A minibinder against a staphylococcal recombinase

The target is a protein from Staphylococcaceae that contains a resolvase/invertase-type recombinase catalytic domain.

Target sequence: MIIMKTAAIYLNEGNESQFGVSIEEQLDILTKIAKEKGYRIEKVYIDIEEHFITGYYPKLNELNSKIYNSDYDLVLFYKSFNMFHEIYDYLKQIEFCINSHVDVYSHMEFIDSTAGSEGFKFIHGLIATDDCL

Starting design, a helical minibinder of 93 residues: DWWQVILDVAAKLTKKEKEQMRKALQEQKADQNKKVLEMLLKKAKEVEAEDPKLKEDAKAIAEEIKKMIREDPASQKAMFFISLVVNAAEMQQ

Computed backbone of the complex, before any changes:
């Protein structure tokens, strides 16, 4: 049996105008990264013009359901800090992926769980009931 | 609230310091990152001295920065931290 790890990509259309990088360019970058790491991209999740107040991120919610079930080996984000009301909520998303045995990559934030675990001990300390938070 | 310490450190960044940080994120060299982390450490200590309510949190952040400098300024942890601070600064614009 050929073991091919699977990946999902998440993009939010709202990021496009802030970075000058089209959603198509973002997808191309993440696709190349996933292929270089040896992953097959199974699905691309795209949320369109979402309002933070409404919590209207239906594709992220769908992806999170799949992450909870460990349905992907890797999830890739382009830039996530401005997707959430607070950066802490993004840090919780990272921890959620790791606890669900799903690797996580976030291009602009230098998050790459496939490259090692040392940074994730720091994230755990920031979020957990221990001292920093 | 160590998150507030990060926001206060980010608010102390000048335009030149933000550009220094962006360059460090691009090049990912230990020497440049060490200089950035030392600058961020100084700002964390300023927050510690200036705000009694954040004193303990600022001290904790300063200790984490010292660990990054001592252990590996080019580590994923250090790179993430530098990215976190500069993005916090950009969100405050």
């Amino acid at each position: 049996m050929i073991i091919m790890k699977t990946a999902a990509i998440y993009l939010n259309e709202g990021n496009e105008s802030q970075f000058g990088v089209s959603i198509e360019e973002q997808l191309d970058i993440l696709t190349k990264i996933a292929k270089e790491k040896g992953y097959r991209i199974e699905k691309v999740y795209i949320d369109i013009e979402e309002h933070f107040i409404t919590g209207y991120y239906p594709k992220l919610n769908e992806l999170n359901s799949k992450i909870y079930n460990s349905d992907y080996d890797l999830v890739l984000f382009y830039k996530s800090f401005n997707m959430f009301h607070e950066i802490y909520d993004y840090l919780k998303q990272i921890e959620f992926c790791i606890n669900s045995h799903v690797d996580v990559y976030s291009h602009m934030e230098f998050i790459d769980s496939t490259a090692g675990s040392e940074g994730f001990k720091f994230i755990h300390g920031l979020i957990a009931t221990d001292d920093c938070l | 609230d160590w998150w507030q310490v990060i926001l206060d450190v980010a608010a102390k960044l000048t335009k030149k310091e933000k550009e220094q940080m962006r360059k460090a994120l691009q090049e990912q060299k230990a020497d440049q990152n060490k200089k950035v982390l030392e600058m961020l450490l100084k700002k964390a200590k300023e927050v510690e001295a200036e705000d009694p309510k954040l004193k303990e949190d600022a001290k904790a952040i300063a200790e984490e920065i010292k660990k990054m400098i001592r252990e590996d300024p080019a580590s994923q942890k250090a790179m993430f931290f530098i990215s976190l601070v500069v993005n916090a600064a950009e969100m405050q614009q």

The site on the target is largely helical and hydrophobic. Phe81, Ile87, Tyr88 and Leu91 form one part, and a helix bearing Phe122, Ile123 and Leu126 forms another. A strand contributes Phe110, Ile111 and Asp112, while loops supply the charged Lys79 and Asp130.

The starting design engages this surface mainly through its fifth helix, from Gln76 to Met91, with Trp2 and Trp3 reaching in from the first helix. Each candidate is made from the working design, meaning the best so far, and is compared with it. All structures and binding outcomes here are computational predictions, and none has been measured.

The first candidate, F81L, is predicted to bind about as well as the start. Binder Phe81, in the fifth helix, rests against target Phe122, and leucine keeps that contact, which suggests that an aromatic ring is dispensable here. Binder Phe80 and Leu84 gain contact with target Leu126, while binder Asn87 loses its hydrogen bond to target Lys79. The mutation is not kept.

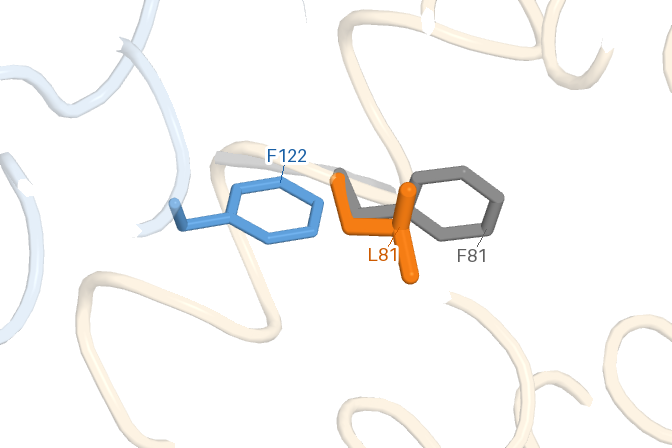
F81L beside target Phe122, with the old side chain in gray, the new one in orange and the target in blue. Here and below, any dashes link polar atoms that lie close in one sampled model; the description keeps to bonds found in a majority of the models.

With N87D, the design is predicted to bind worse. Asn87, on the binder's fifth helix, hydrogen-bonds to target Lys79 and lies against target Phe81. Aspartate could in principle pair with the lysine, but a charge may be costly to shield from water beside an aromatic ring. The candidate has no reliable modelled placement, so this explanation is tentative, and asparagine stays.

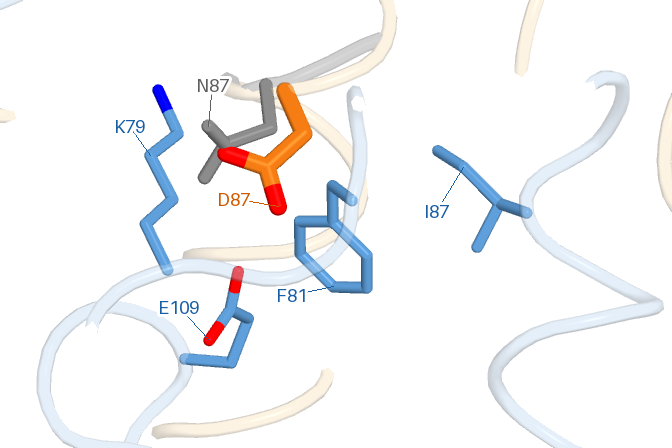
N87D, superimposed on the earlier design's pose, with target Lys79, Phe81, Ile87 and Glu109.

F80I leaves predicted binding essentially unchanged. From the fifth helix, binder Phe80 reaches target Phe81, Leu91, Ile111, Phe122 and Ile123. The smaller isoleucine retains Ile111 and Ile123 and adds Gly119. Binder Leu84 picks up target Leu91, perhaps compensating, while binder Ser83 leaves target Phe110. The start remains the working design.

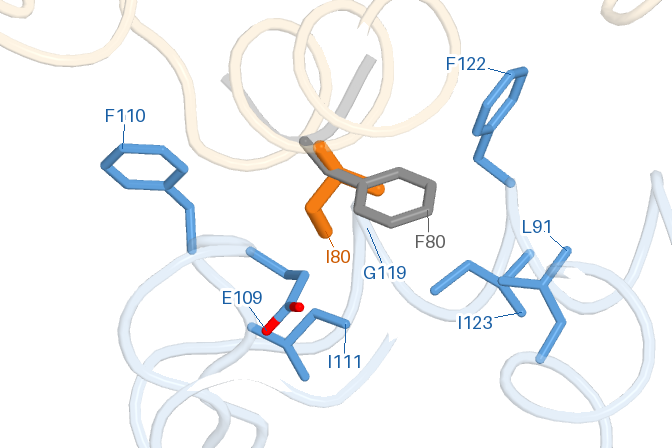
F80I among target Leu91, Ile111, Gly119, Phe122 and Ile123.

W2Y is predicted to bind much like the start and is not adopted. Binder Trp2 touches target Tyr88 and Leu126. Tyrosine offers a smaller aromatic surface, but the candidate's position on the target is too uncertain to say whether it makes the same contacts.

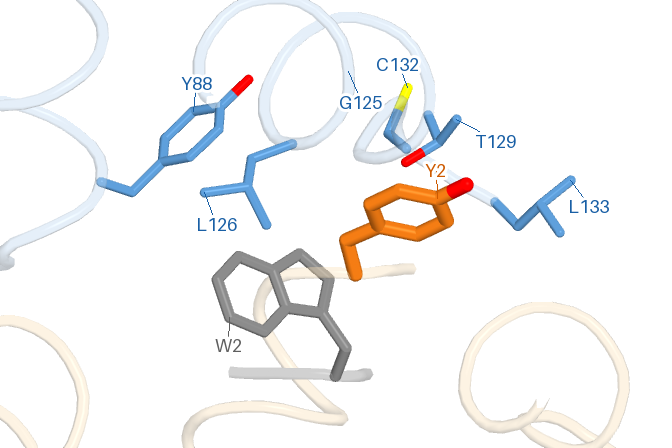
W2Y with target Tyr88, Gly125, Leu126 and Thr129.

Methionine at the same position, W2M, makes no appreciable difference to predicted binding. It keeps target Leu126 and gives up Tyr88, while binder Gln76 gains packing against target Asp112. The tryptophan ring appears to add little that a flexible hydrophobic chain cannot supply. The working design is unchanged.

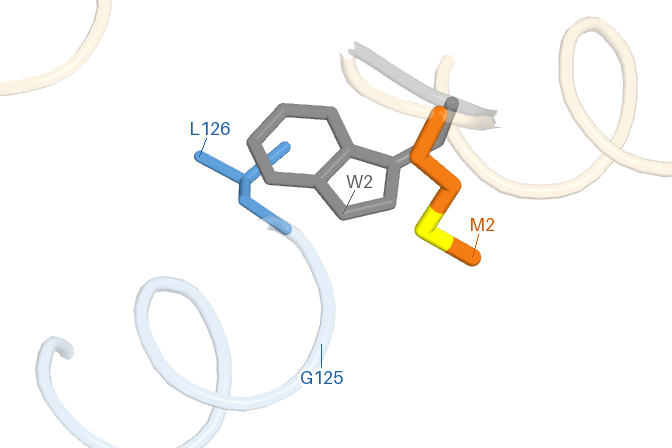
W2M near target Gly125 and Leu126, with the old binder superimposed on the new pose.

The candidate W3I is predicted to bind far better and becomes the working design. Binder Trp3 touches only target Ile87 and Tyr88, whereas isoleucine also reaches Leu91, Leu126 and Asp130. Binder Ile6 now meets target Leu126, Leu7 meets target Ile87, and Met91 meets target Phe81. A compact, branched side chain probably fits this hydrophobic patch more closely than the broad indole, letting the first helix settle against the target. That seems to outweigh losses along the fifth helix, where Ser83 leaves target Phe110, Leu84 loosens from target Phe81 and Asn87 loses its hydrogen bond to target Lys79.

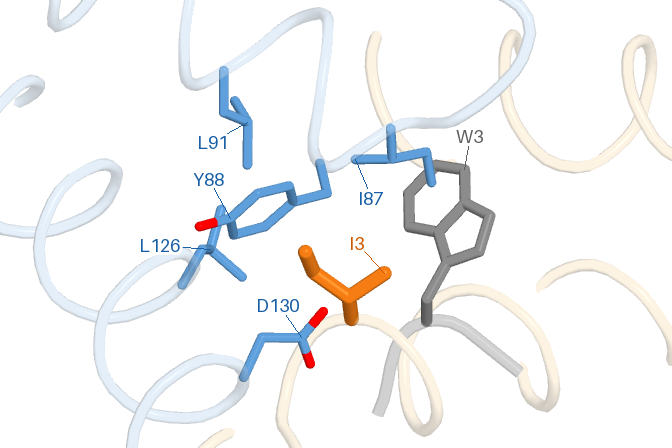
W3I with target Ile87, Tyr88, Leu91, Leu126 and Asp130.

L84W is predicted to bind far worse and is dropped. Leu84, in the binder's fifth helix, only grazes target Phe81, Ile87 and Leu126, but light contact need not mean room for a much larger residue. Tryptophan may crowd the interface, although no dependable model of this complex is available to confirm it.

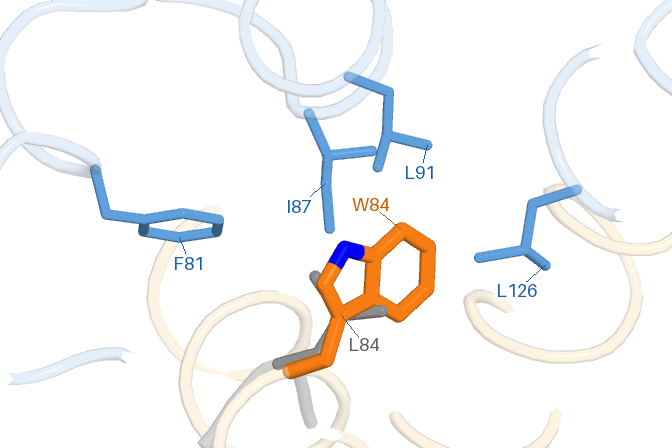
L84W with target Phe81, Ile87, Leu91 and Leu126.

The mutation F81W gives a candidate that is predicted to bind worse. Tryptophan still contacts target Phe122, but binder Trp2 and Glu64 lose that residue, and binder Ile3 loses target Leu126. Since the smaller leucine is tolerated in the starting design, the likely problem is extra bulk displacing neighbouring contacts. The binder keeps Phe81.

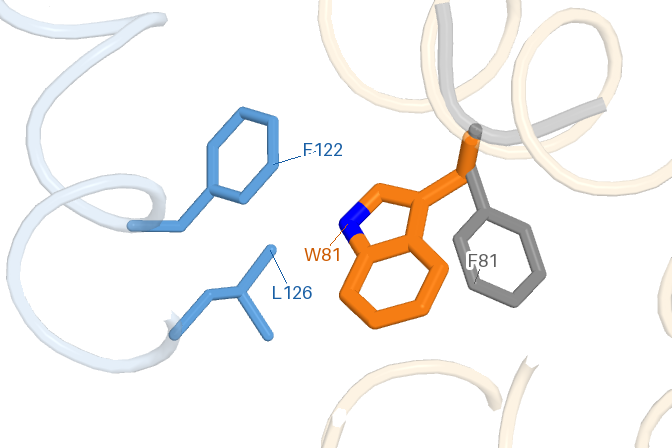
F81W beside target Phe122 and Leu126.

With W2R, the design is predicted to bind better, and the mutation is carried forward. In the working design, Trp2 lies against target Phe122, Gly125, Leu126 and Thr129, with a backbone hydrogen bond to Thr129. Arginine keeps only the packing with Leu126 and Thr129. Binder Met68 gains target Phe122, while binder Ile3 loses target Leu126. These contacts do not explain the gain. One possibility is that a positive charge, which tyrosine and methionine lack, suits the nearby acidic stretch of target Asp130 and Asp131.

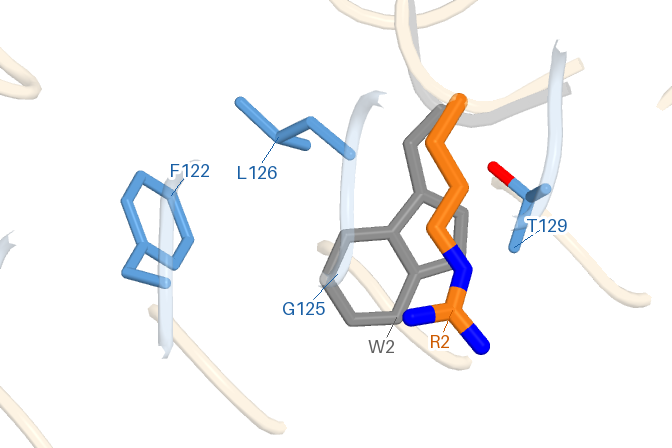
W2R with target Phe122, Gly125, Leu126 and Thr129.

The double mutation M79W+M91Y is predicted to bind far worse, and neither change is kept. Both sit in the fifth helix. Tryptophan at binder position 79 contacts target Phe110, as methionine does. Tyrosine at position 91 keeps target Phe81 but trades hydrophobic Ile87 for the more polar His85 and Glu86. Rigid rings may fit less readily than flexible methionines, but the loss cannot be assigned to either mutation alone.

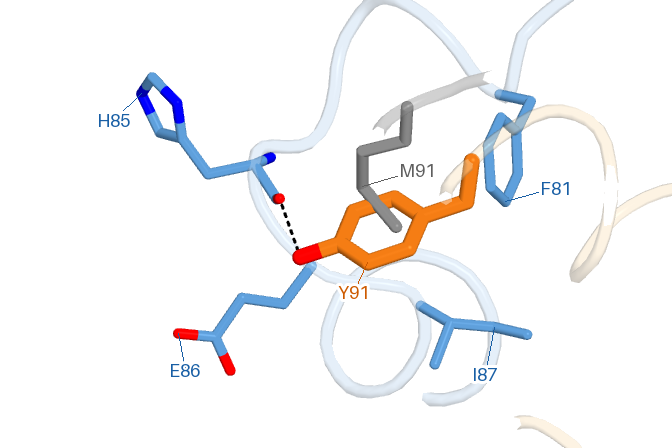
M91Y with target Phe81, His85, Glu86 and Ile87.

N87Q is predicted to bind worse and is set aside. In this working design, binder Asn87 simply rests on target Phe81, and glutamine does the same. The only contact lost is between binder Ile3 and target Asp130, so the local contacts offer little explanation. Because the amide group is retained, the extra length of glutamine is a plausible cause.

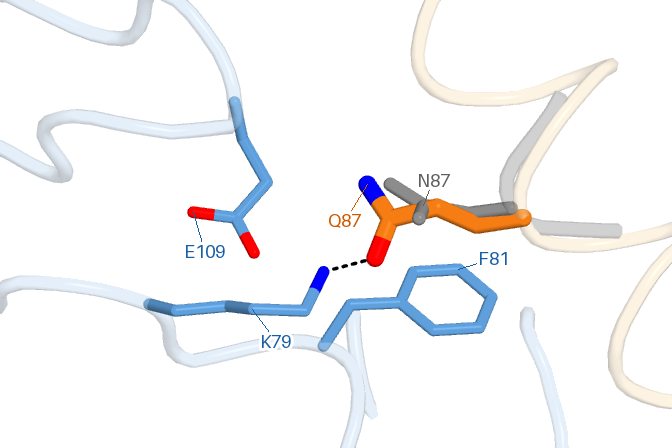
N87Q with target Lys79, Phe81 and Glu109.

At the binder's N-terminus, D1G is predicted to bind better and joins the working design. Asp1, just ahead of the first helix, touches target Leu133 but places its negative charge close to target Asp130. Glycine removes that charge and makes a backbone hydrogen bond to target Asp131, while binder Ile3 regains target Leu126. Relief of charge repulsion is a likely reason, perhaps helped by the freedom of the glycine backbone.

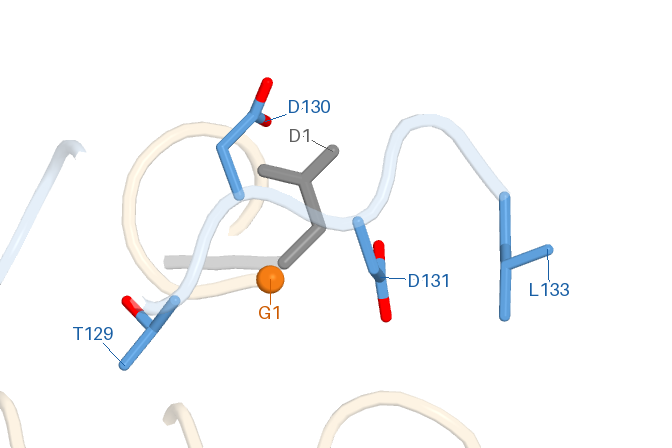
D1G with target Thr129, Asp130, Asp131 and Leu133.

The candidate N87Q+M91Y is predicted to bind far worse and is not retained. Binder Asn87 again hydrogen-bonds to target Lys79 in the working design, and glutamine loses this bond while staying against target Phe81. Tyrosine at binder position 91 keeps target His85 and Glu86 and hydrogen-bonds to the backbone of Phe84, but gives up methionine's contacts with Phe81 and Ile87. The bond from binder Gly1 to target Asp131 also disappears. Lost hydrophobic packing may add to the cost already seen for N87Q, though M91Y is never tested alone.

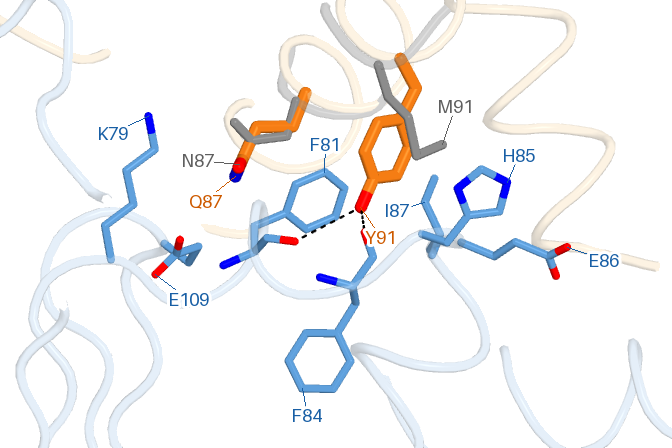
N87Q+M91Y with target Lys79, Phe81, Phe84, His85, Glu86 and Ile87.

After I3N, the design is predicted to bind far worse, so isoleucine stays. Binder Ile3 nestles among target Ile87, Tyr88, Leu91, Leu126 and Asp130. Asparagine loses Asp130 and only brushes the others. New contacts from binder Ile6 to target Ile87 and from binder Leu84 to target Phe81 do not make up the difference. Compactness alone is evidently insufficient, probably because a polar amide is poorly matched to this hydrophobic patch.

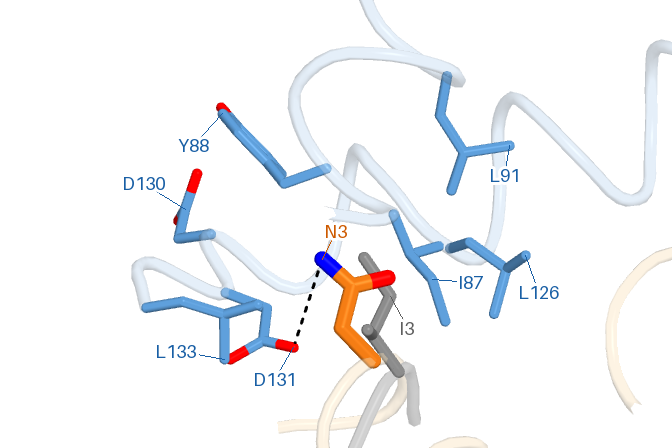
I3N with target Ile87, Tyr88, Leu91, Leu126 and Asp130.

F80L is predicted to bind far worse and is discarded. Like binder Phe80, leucine touches target Ile111 and Ile123, but it exchanges Phe122 for Gly119. Losing the contact between aromatic rings cannot be the whole explanation, since isoleucine has the same partners as leucine and is neutral in the starting design. Side-chain shape or the altered surrounding interface may matter, and the contacts do not distinguish the two.

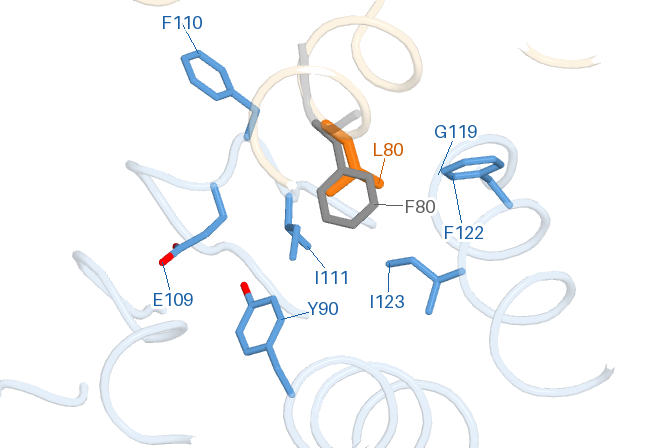
F80L among target Ile111, Gly119, Phe122 and Ile123.

With K67R+K77L, the design is predicted to bind better, and both mutations are kept. Binder position 67, in the fourth helix, makes no persistent target contact as lysine or arginine. Position 77, in the fifth, lies against target Phe122 before and after. Leucine plausibly suits that ring by offering a hydrophobic surface without a charge, but the two mutations arrive together and their effects cannot be separated.

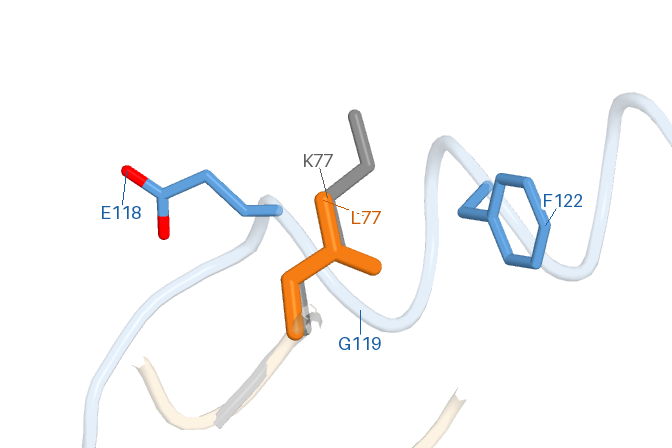
K77L with target Glu118, Gly119 and Phe122.

The best design overall carries D1G+W2R+W3I+K67R+K77L. It is predicted to bind far better than the start, and its interface is modelled with confidence.

Final sequence: GRIQVILDVAAKLTKKEKEQMRKALQEQKADQNKKVLEMLLKKAKEVEAEDPKLKEDAKAIAEEIKRMIREDPASQLAMFFISLVVNAAEMQQ

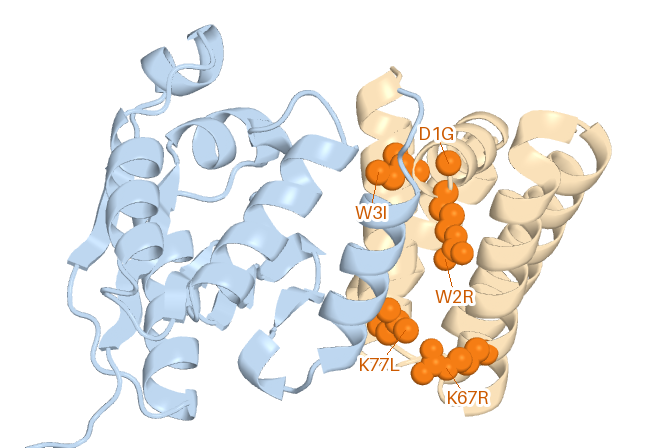
The final complex, with the target in pale blue, the binder in pale orange and the side chains that differ from the start as orange spheres.

Against this target, the predictions favor close hydrophobic packing from the binder's first and fifth helices. The clearest preference is for a compact hydrophobic residue at position 3, where isoleucine fits among target Ile87, Tyr88, Leu91 and Leu126, supported by binder Ile6 and Leu7. Bulky tryptophan and polar asparagine both fare far worse there. Near target Asp130 and Asp131, the predictions favor glycine over an acidic residue at position 1, and arginine at position 2.

Along the fifth helix, they favor Phe80 against target Ile111, Phe122 and Ile123, moderately sized hydrophobic residues at positions 77 and 81 around target Phe122, and the short, neutral amide of Asn87 beside target Lys79 and Phe81. The evidence for Leu77 comes only in combination with Arg67. Binder Gln76 and Ser83 hydrogen-bond to the target backbone in both the starting and final designs, but are never varied. The changes to avoid, as modelled, are tryptophan at position 81 or 84, leucine at 80, aspartate or glutamine at 87, and the joint replacement of Met79 and Met91 with large aromatic residues.